Side-chain changes in a minibinder against a Weissella EIIA protein

The starting design is a 90-residue minibinder that lays its strands against EIIA 2 of the phosphoenolpyruvate-dependent sugar phosphotransferase system from Weissella. Every structure and binding outcome here is a computed prediction, not a measurement.

Target sequence: MVKLEFLSVSKIPDTQTLSQLIAERFQLNVIQVQQNILNRENLGSTMIAPDISMPHVEMPNIIKQGLFLITNKQSFMLVLVIDSNQPDEQLIAILKGLLVEQSLEKLRKASSQQDFEKLIGEVKNYAIG

Starting design: DDFDLDVFVNKTEDYAIVVVIRRDKKTGSFDLIIFEIYREELETDFIVEYKKGGKEITKKEIIKVTKKEFENYDKLKEKLLKKFRKIFSN

In silico complex, binder last:
């Protein structure tokens, strides 16, 4: 089951704060989360649009996989939390539907957990066709 | 055909952000590769290097994108898909 989290902030969190937020919401070890984010960032940019980043947490055998949208209305962090051994097929399908321009425009307009959930519900309908 | 690839291009006025989703059909492994191509350069060269699952992949690839290719979304996407299929087939 894909977990969806939304947080509106005044300032985009740094990596340490981000790691704490992710670890709390997804029930993960904060040190492993931070290491995962830094390791991916060392391989290259995670910006999927000029104003949208996609920090990666890829860990084996995690209970909760999903997306965590953090925004201050100008910048957006779309955190990907995915099981490296058994990636959730629905989550991958959601990503493919979300990475298109029309979906990203709706993501920029999301202002609540409910808005985010509605967008992901719409993206699932597109993927099913 | 050991993997599935999807390529997404998010263009701005001055550059393109490219997202590649790779899925290994045998293991189910998932990769998301993100990089930028700047329109102001007549040729855009970049090096594709990444590590996955503790494996080190040090491969230098030059992907040259002409101005005409950069300005046409479908041609850019097609060229990038071909390049990444070749890169990942090794």
């Amino acid at each position: 089951m894909v977990k969806l989290e939304f947080l509106s902030v005044s300032k985009i969190p740094d990596t340490q704060t981000l790691s704490q937020l992710i670890a709390e919401r997804f029930q993960l070890n904060v040190i492993q989360v931070q290491q995962n984010i830094l390791n991916r960032e060392n391989l290259g940019s995670t910006m999927i649009a000029p104003d949208i980043s996609m920090p990666h947490v890829e860990m084996p055998n995690i209970i909760k996989q999903g997306l965590f949208l953090i925004t201050n209305k100008q910048s957006f962090m779309l955190v990907l939390v995915i099981d490296s051994n058994q990636p959730d097929e629905q989550l991958i399908a959601i990503l493919k539907g979300l990475l298109v321009e029309q979906s990203l425009e709706k993501l920029r307009k999301a202002s609540s957990q409910q808005d985010f959930e509605k967008l992901i519900g719409e993206v699932k309908n597109y993927a099913i066709g | 055909d050991d993997f599935d690839l999807d390529v997404f291009v998010n263009k701005t006025e001055d550059y393109a952000i490219v997202v590649v989703i790779r899925r290994d059909k045998k293991t189910g492994s998932f990769d998301l590769i993100i990089f930028e191509i700047y329109r102001e350069e007549l040729e855009t060269d970049f090096i594709v290097e990444y590590k996955k699952g503790g494996k080190e992949i040090t491969k230098k690839e030059i992907i040259k994108v002409t101005k005409k290719e950069f300005e046409n979304y479908d041609k850019l996407k097609e060229k990038l898909l071909k390049k990444f299929r070749k890169i990942f087939s090794n």

On the binder's first two strands, F8, V19 and I21 gather around target L99, D6 forms a salt bridge with target K96, and R23 forms one with target E89. Binder N10 and I17 meet the target loop around I48. From the third strand, F30 rests in a hydrophobic patch that includes target I82 and I92. Each mutant is compared with the baseline, meaning the best design so far.

By the model's reckoning, the I21K mutant is a far weaker binder than the baseline. Binder I21 lies against K96 and L99 in a helical part of the target, and with lysine no reliable bound arrangement emerges. A positive charge probably sits poorly between a leucine and another lysine.

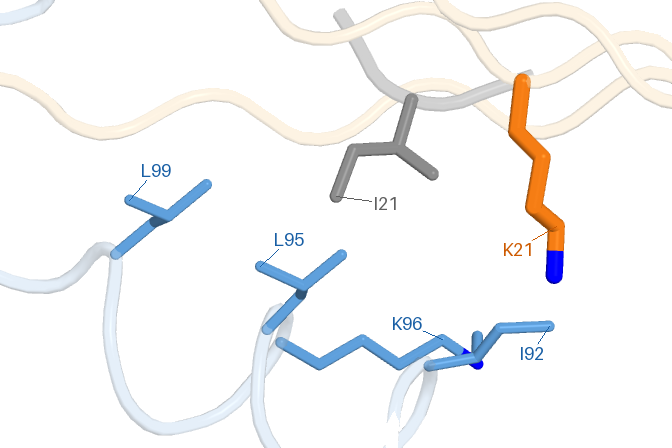
I21K is shown with the old side chain in gray, the new one in orange, and target I92, L95, K96 and L99 in blue. Here and below, any dashes link polar atoms that lie close in one sampled model; the text goes by what most predictions agree on, which may be fewer bonds.

Consider Y15Q. Relative to the baseline, predicted affinity is sharply lowered. Binder Y15, on the second strand, only grazes target P50, yet the glutamine mutant cannot be placed with confidence. So light a contact does not explain so large a loss.

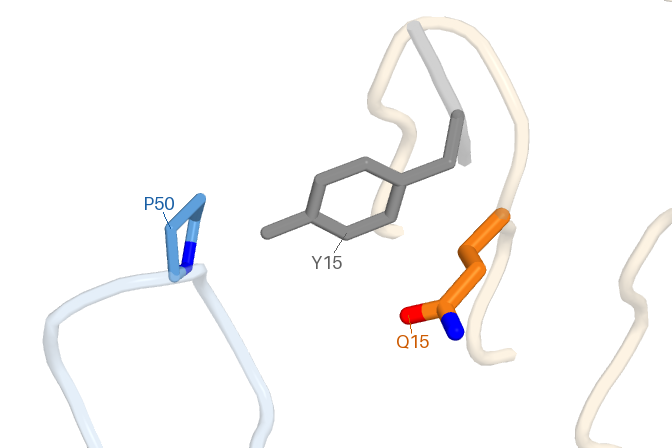
Y15Q is laid onto the earlier design's pose, beside target P50.

The predicted effect of L81E is that binding gets stronger. Position 81 is in the binder's second helix, where neither residue keeps a steady contact with the target. Binder I34 gains packing against target M47, but any link to the glutamate is presumably indirect. L81E joins the baseline.

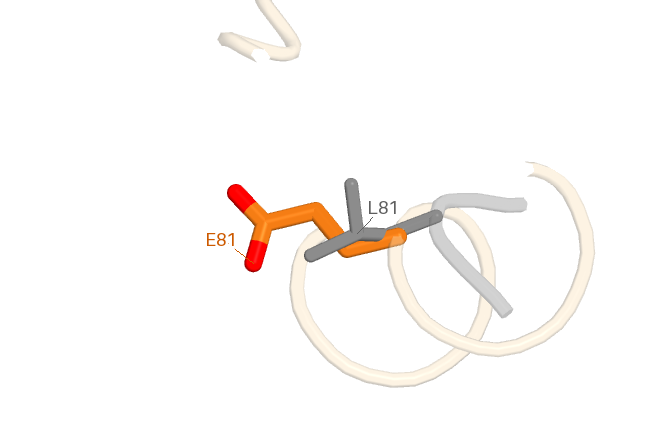
L81E is shown with no target residue near enough to draw.

In the F30Y mutant, the modelled association with the target is far weaker than in the baseline. Binder F30 nestles among target L80, I82, P87, I92 and L95, whereas tyrosine leaves the complex uncertain. Its added hydroxyl probably lacks room or a hydrogen-bond partner among these nonpolar side chains.

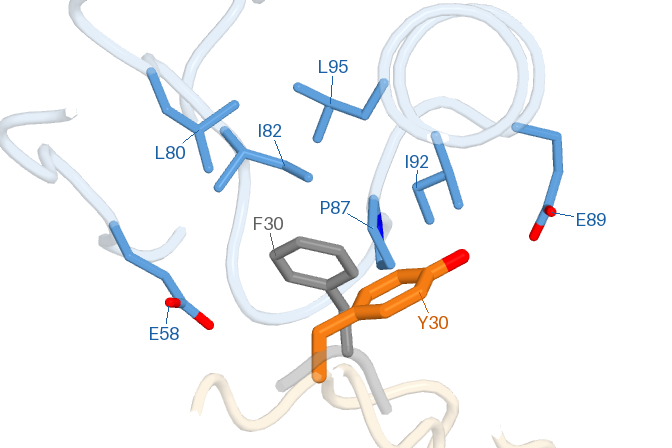
F30Y is overlaid on the earlier pose, with target E58, L80, I82, P87, E89, I92 and L95.

L32Y, in the binder's third strand, is predicted to strongly disfavor binding. The leucine brushes target R40, M54, H56 and L95, and the mutant has no trustworthy placement. A long, rigid side chain with a polar tip may be more than this space accepts.

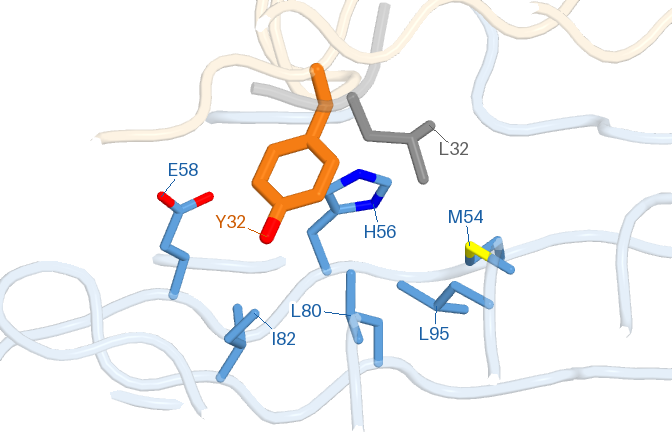
L32Y is overlaid on the earlier pose, with target M54, H56, E58, L80, I82 and L95.

By the model's reckoning, the I17N mutant is a far stronger binder than the baseline. Like the isoleucine, this second-strand asparagine lies against target I48 and A49, but it also hydrogen-bonds to the backbone of target M47. Loops often leave backbone groups available, which plausibly explains why a small amide suits the site. Elsewhere, binder E36 gains a hydrogen bond to target S45, binder N10 meets target A49, binder I21 shifts from target L99 to L95, and binder I34 loses target M47. The baseline is now I17N/L81E.

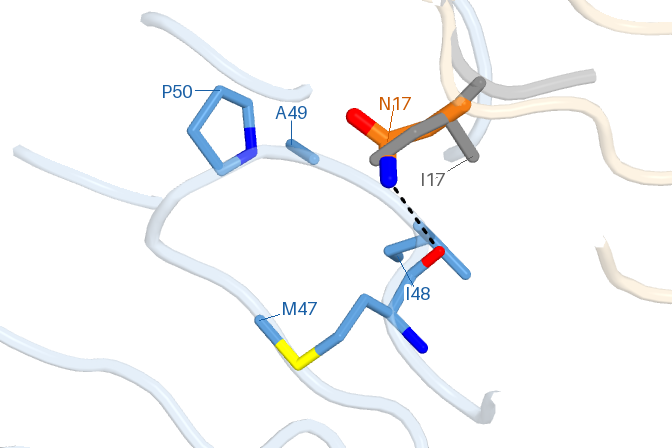
I17N is shown beside target M47, I48, A49 and P50.

Consider I21V. Computed affinity is neither appreciably raised nor lowered. The shorter valine keeps target K96 but gives up L95, while binder L32 picks up target L95 and lets go of M54. Set beside the lysine result, this suggests that nonpolar character matters more here than exact size. The baseline keeps I21.

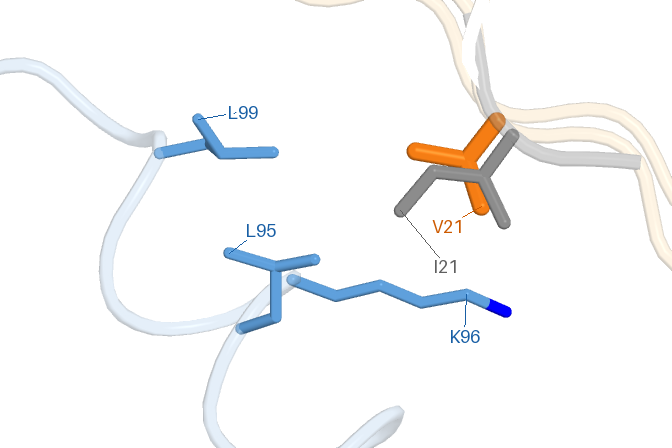
I21V is shown with target L95, K96 and L99.

The expected effect of T27N is that binding stays about the same. Binder T27 sits in a loop and just reaches target N85, while asparagine makes no lasting contact. There seems to be little at stake in this exchange of small polar residues, and it is not carried forward.

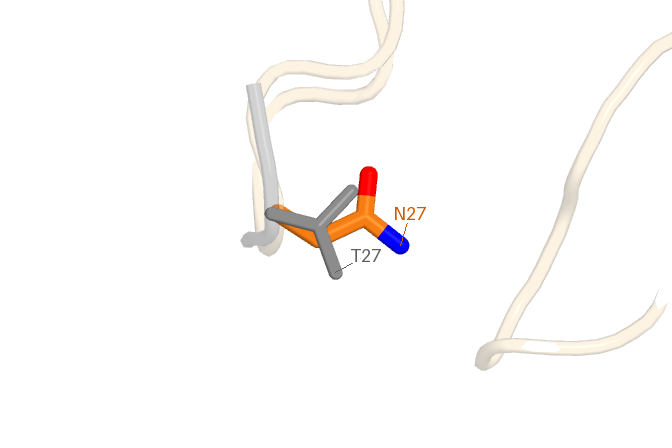
T27N is shown with no target residue within drawing range.

In the D6L mutant, the predicted hold on the target is much weaker than in the baseline. Binder D6 both rests against target K96 and pairs with its charge, and with leucine the model finds no convincing complex. The lost salt bridge is a likely cause, since a hydrocarbon can offer packing but no countercharge.

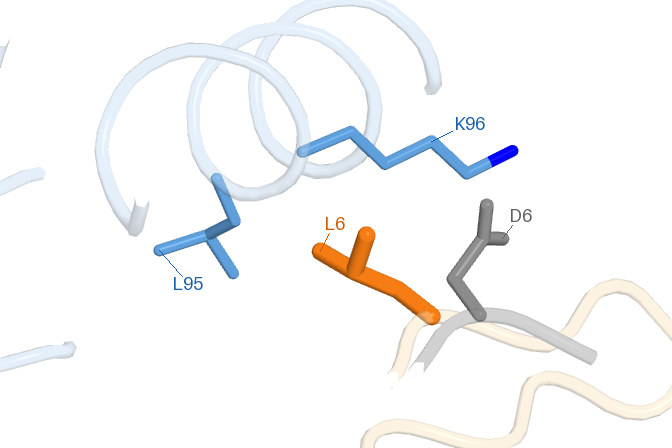
D6L is shown next to target L95 and K96.

F8L, in the binder's first strand, is expected to weigh heavily against binding. The phenylalanine spans target K96, L99 and V100, while leucine reaches only L99. Binder V19 also loses target L99, although binder N10 gains a hydrogen bond to the backbone of target I48. The broad ring appears to cover a surface that leucine cannot.

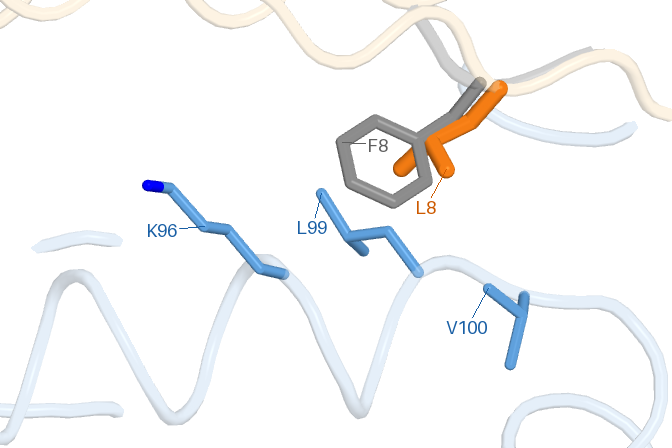
F8L is shown against target K96, L99 and V100.

By the model's reckoning, the L32F mutant is a weaker binder than the baseline. Binder L32 now sits against target M54 and H56. Phenylalanine keeps these and adds target L80 and L95, and binder I47 gains target L43. However, binder I21, R23 and F30 lose their packing on target L95, I92 and L80, respectively. The ring seems to win its contacts at its neighbors' expense, which is a reason to judge a side chain by the whole interface.

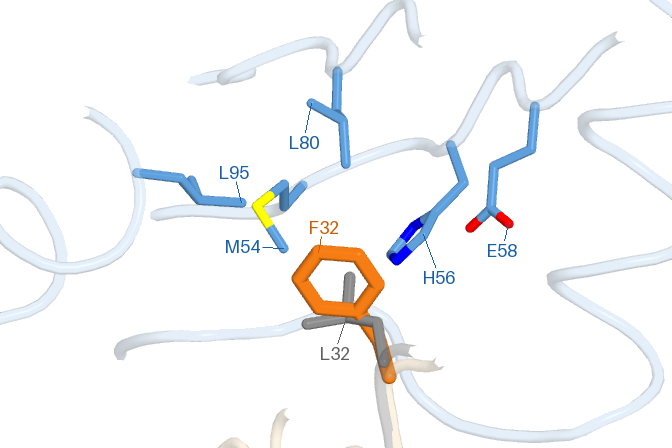
L32F is shown among target M54, H56, E58, L80 and L95.

Consider D6P. Relative to the baseline, modelled affinity falls steeply, and no dependable pose remains. Like leucine, proline cannot form the salt bridge to target K96. It also lacks a backbone amide hydrogen and may distort the binder's first strand, though the missing charge is what both changes share.

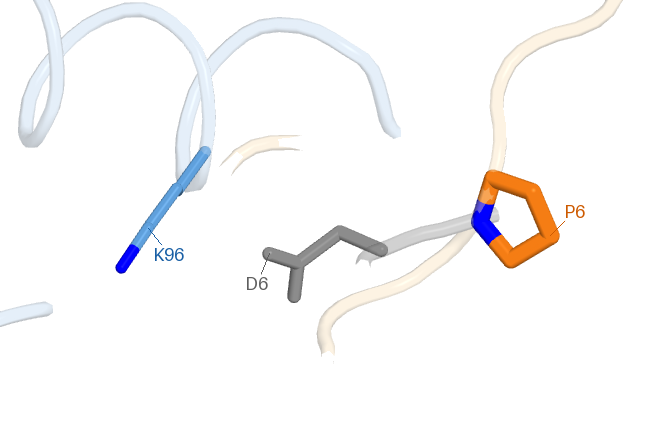
D6P is shown beside target K96.

L32Y, now made on the I17N/L81E baseline, is again predicted to make binding much weaker. Leucine's packing against target M54 and H56 gives way to an uncertain placement. Since phenylalanine costs less on this same baseline, the hydroxyl probably adds a penalty beyond that of the ring.

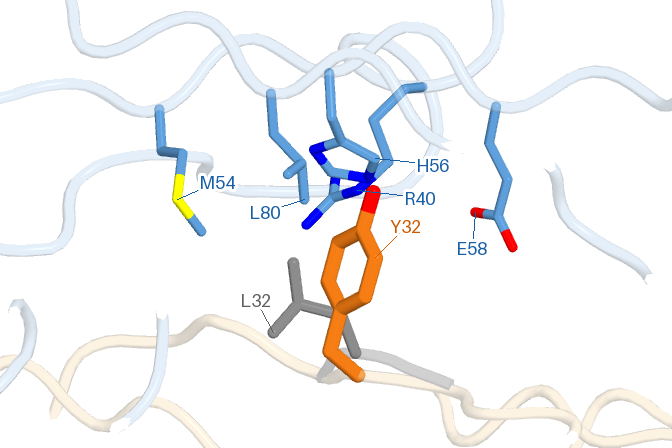
L32Y is laid onto the earlier pose, with target R40, M54, H56, E58 and L80.

In the F8I mutant, computed binding is far weaker than in the baseline. Isoleucine retains target L99 and V100 but misses K96. Binder N10 trades packing on target A49 for a hydrogen bond to the backbone of target L99, and binder I47 gains target L43, while binder V19 and I21 lose target L99 and L95, respectively. Both aliphatic replacements thus suggest that hydrophobicity alone is not enough, and that the ring's reach matters.

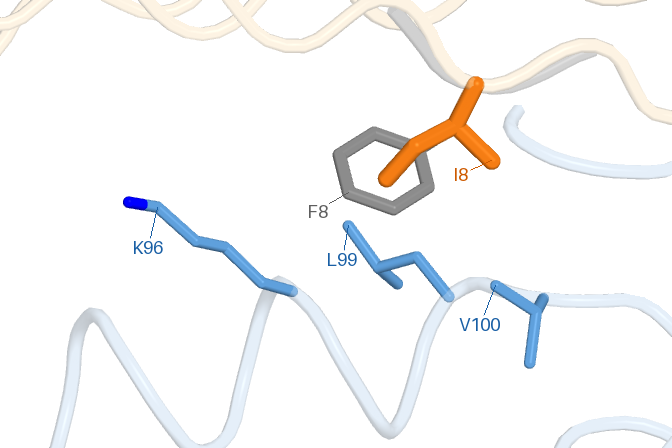
F8I is shown against target K96, L99 and V100.

Y15Q, made this time on I17N/L81E, is predicted to favor binding. Tyrosine and glutamine both lie against target P50, so the contacts do not account for the gain. The same change is strongly disfavored in the starting design, showing that an outcome can depend on the rest of the sequence, although the roles of I17N and L81E in this reversal cannot be separated. The baseline becomes Y15Q/I17N/L81E.

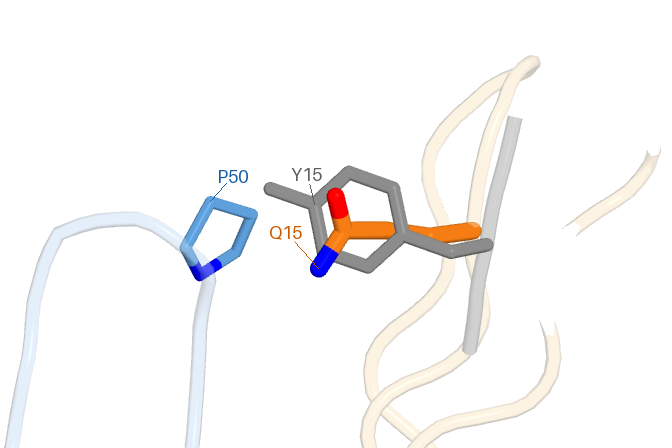
Y15Q is shown next to target P50.

By the model's reckoning, the F30M mutant is about as good a binder as the baseline. Methionine keeps target I82 and I92 while giving up L80, P87 and L95. Together with the tyrosine result, this suggests that the patch needs a nonpolar occupant more than an aromatic one. F30 stays.

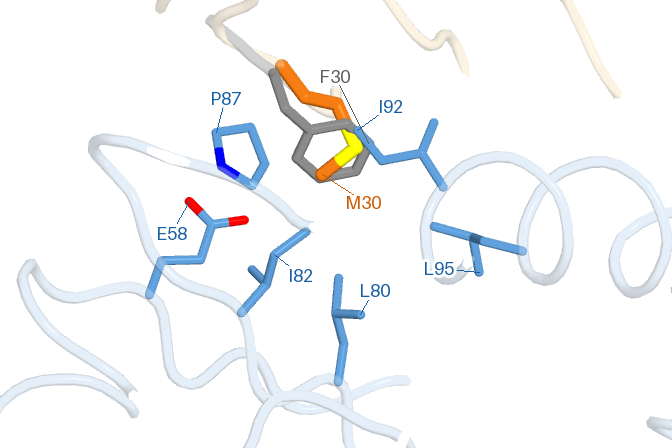
F30M is shown with target E58, L80, I82, P87, I92 and L95.

Consider L32R. Expected affinity is greatly lowered relative to the baseline. Where leucine fits against target M54 and H56, arginine yields no credible bound structure. It is both longer and charged, and its result agrees with the idea that this site prefers a compact, nonpolar side chain.

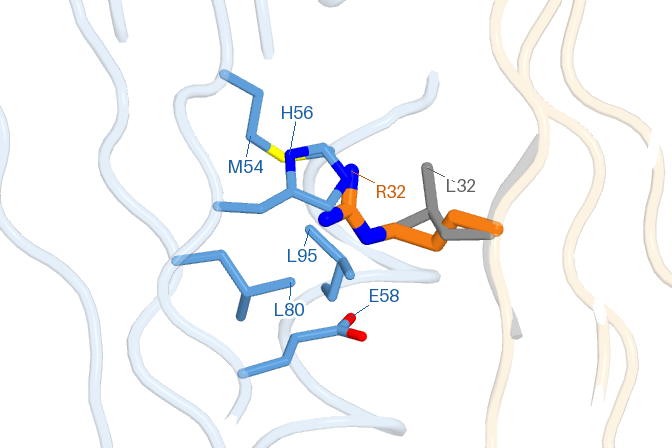
L32R is overlaid on the earlier pose, with target M54, H56, E58, L80 and L95.

The predicted effect of F35Y is that binding gets much weaker. Binder F35, on the third strand, only skims target S45, and tyrosine has no stable target contact. Binder I21, I34 and E36 even gain packing on target L99, I48 and S45, respectively, so the contacts leave the loss unexplained. The change is not kept.

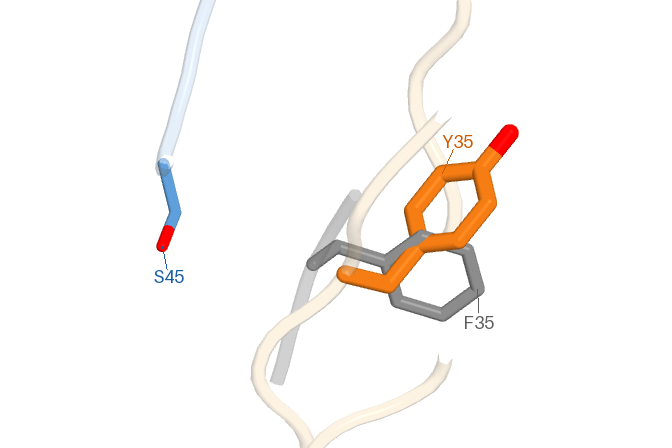
F35Y is shown near target S45.

The best design overall is Y15Q/I17N/L81E, which has a confidently modelled interface and is predicted to bind far better than the start.

Final design: DDFDLDVFVNKTEDQANVVVIRRDKKTGSFDLIIFEIYREELETDFIVEYKKGGKEITKKEIIKVTKKEFENYDKLKEKLEKKFRKIFSN

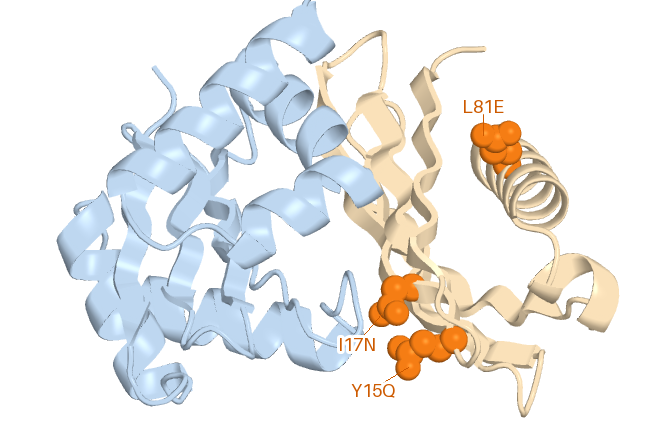
The whole final complex shows the target in pale blue, the binder in pale orange, and the side chains from Y15Q/I17N/L81E as orange spheres.

Against this target, the predictions favor a binder whose strands present a well-fitted nonpolar face. That means an aromatic F8 across target K96, L99 and V100, isoleucine or valine at 21, phenylalanine or methionine at 30 against target I82 and I92, and a compact L32 against target M54 and H56. Binder V19, I34 and I47 add packing, though no mutant tests them.

Around that face, the predictions favor polar groups with definite partners: an acidic D6 for target K96 and, most notably among the changes kept, N17 for the backbone of target M47. Binder R23 pairs with target E89 and binder E36 with target S45, both untested. Glutamine at binder position 15 is favored with I17N/L81E present but not in the starting design, and glutamate is preferred to leucine at 81, away from the interface.

The changes to avoid in the binder, by these predictions, are losing the charge at 6, trading the ring at 8 for a branched aliphatic side chain, placing a positive charge at 21 or 32, enlarging 32, and putting tyrosine at 30, 32 or 35.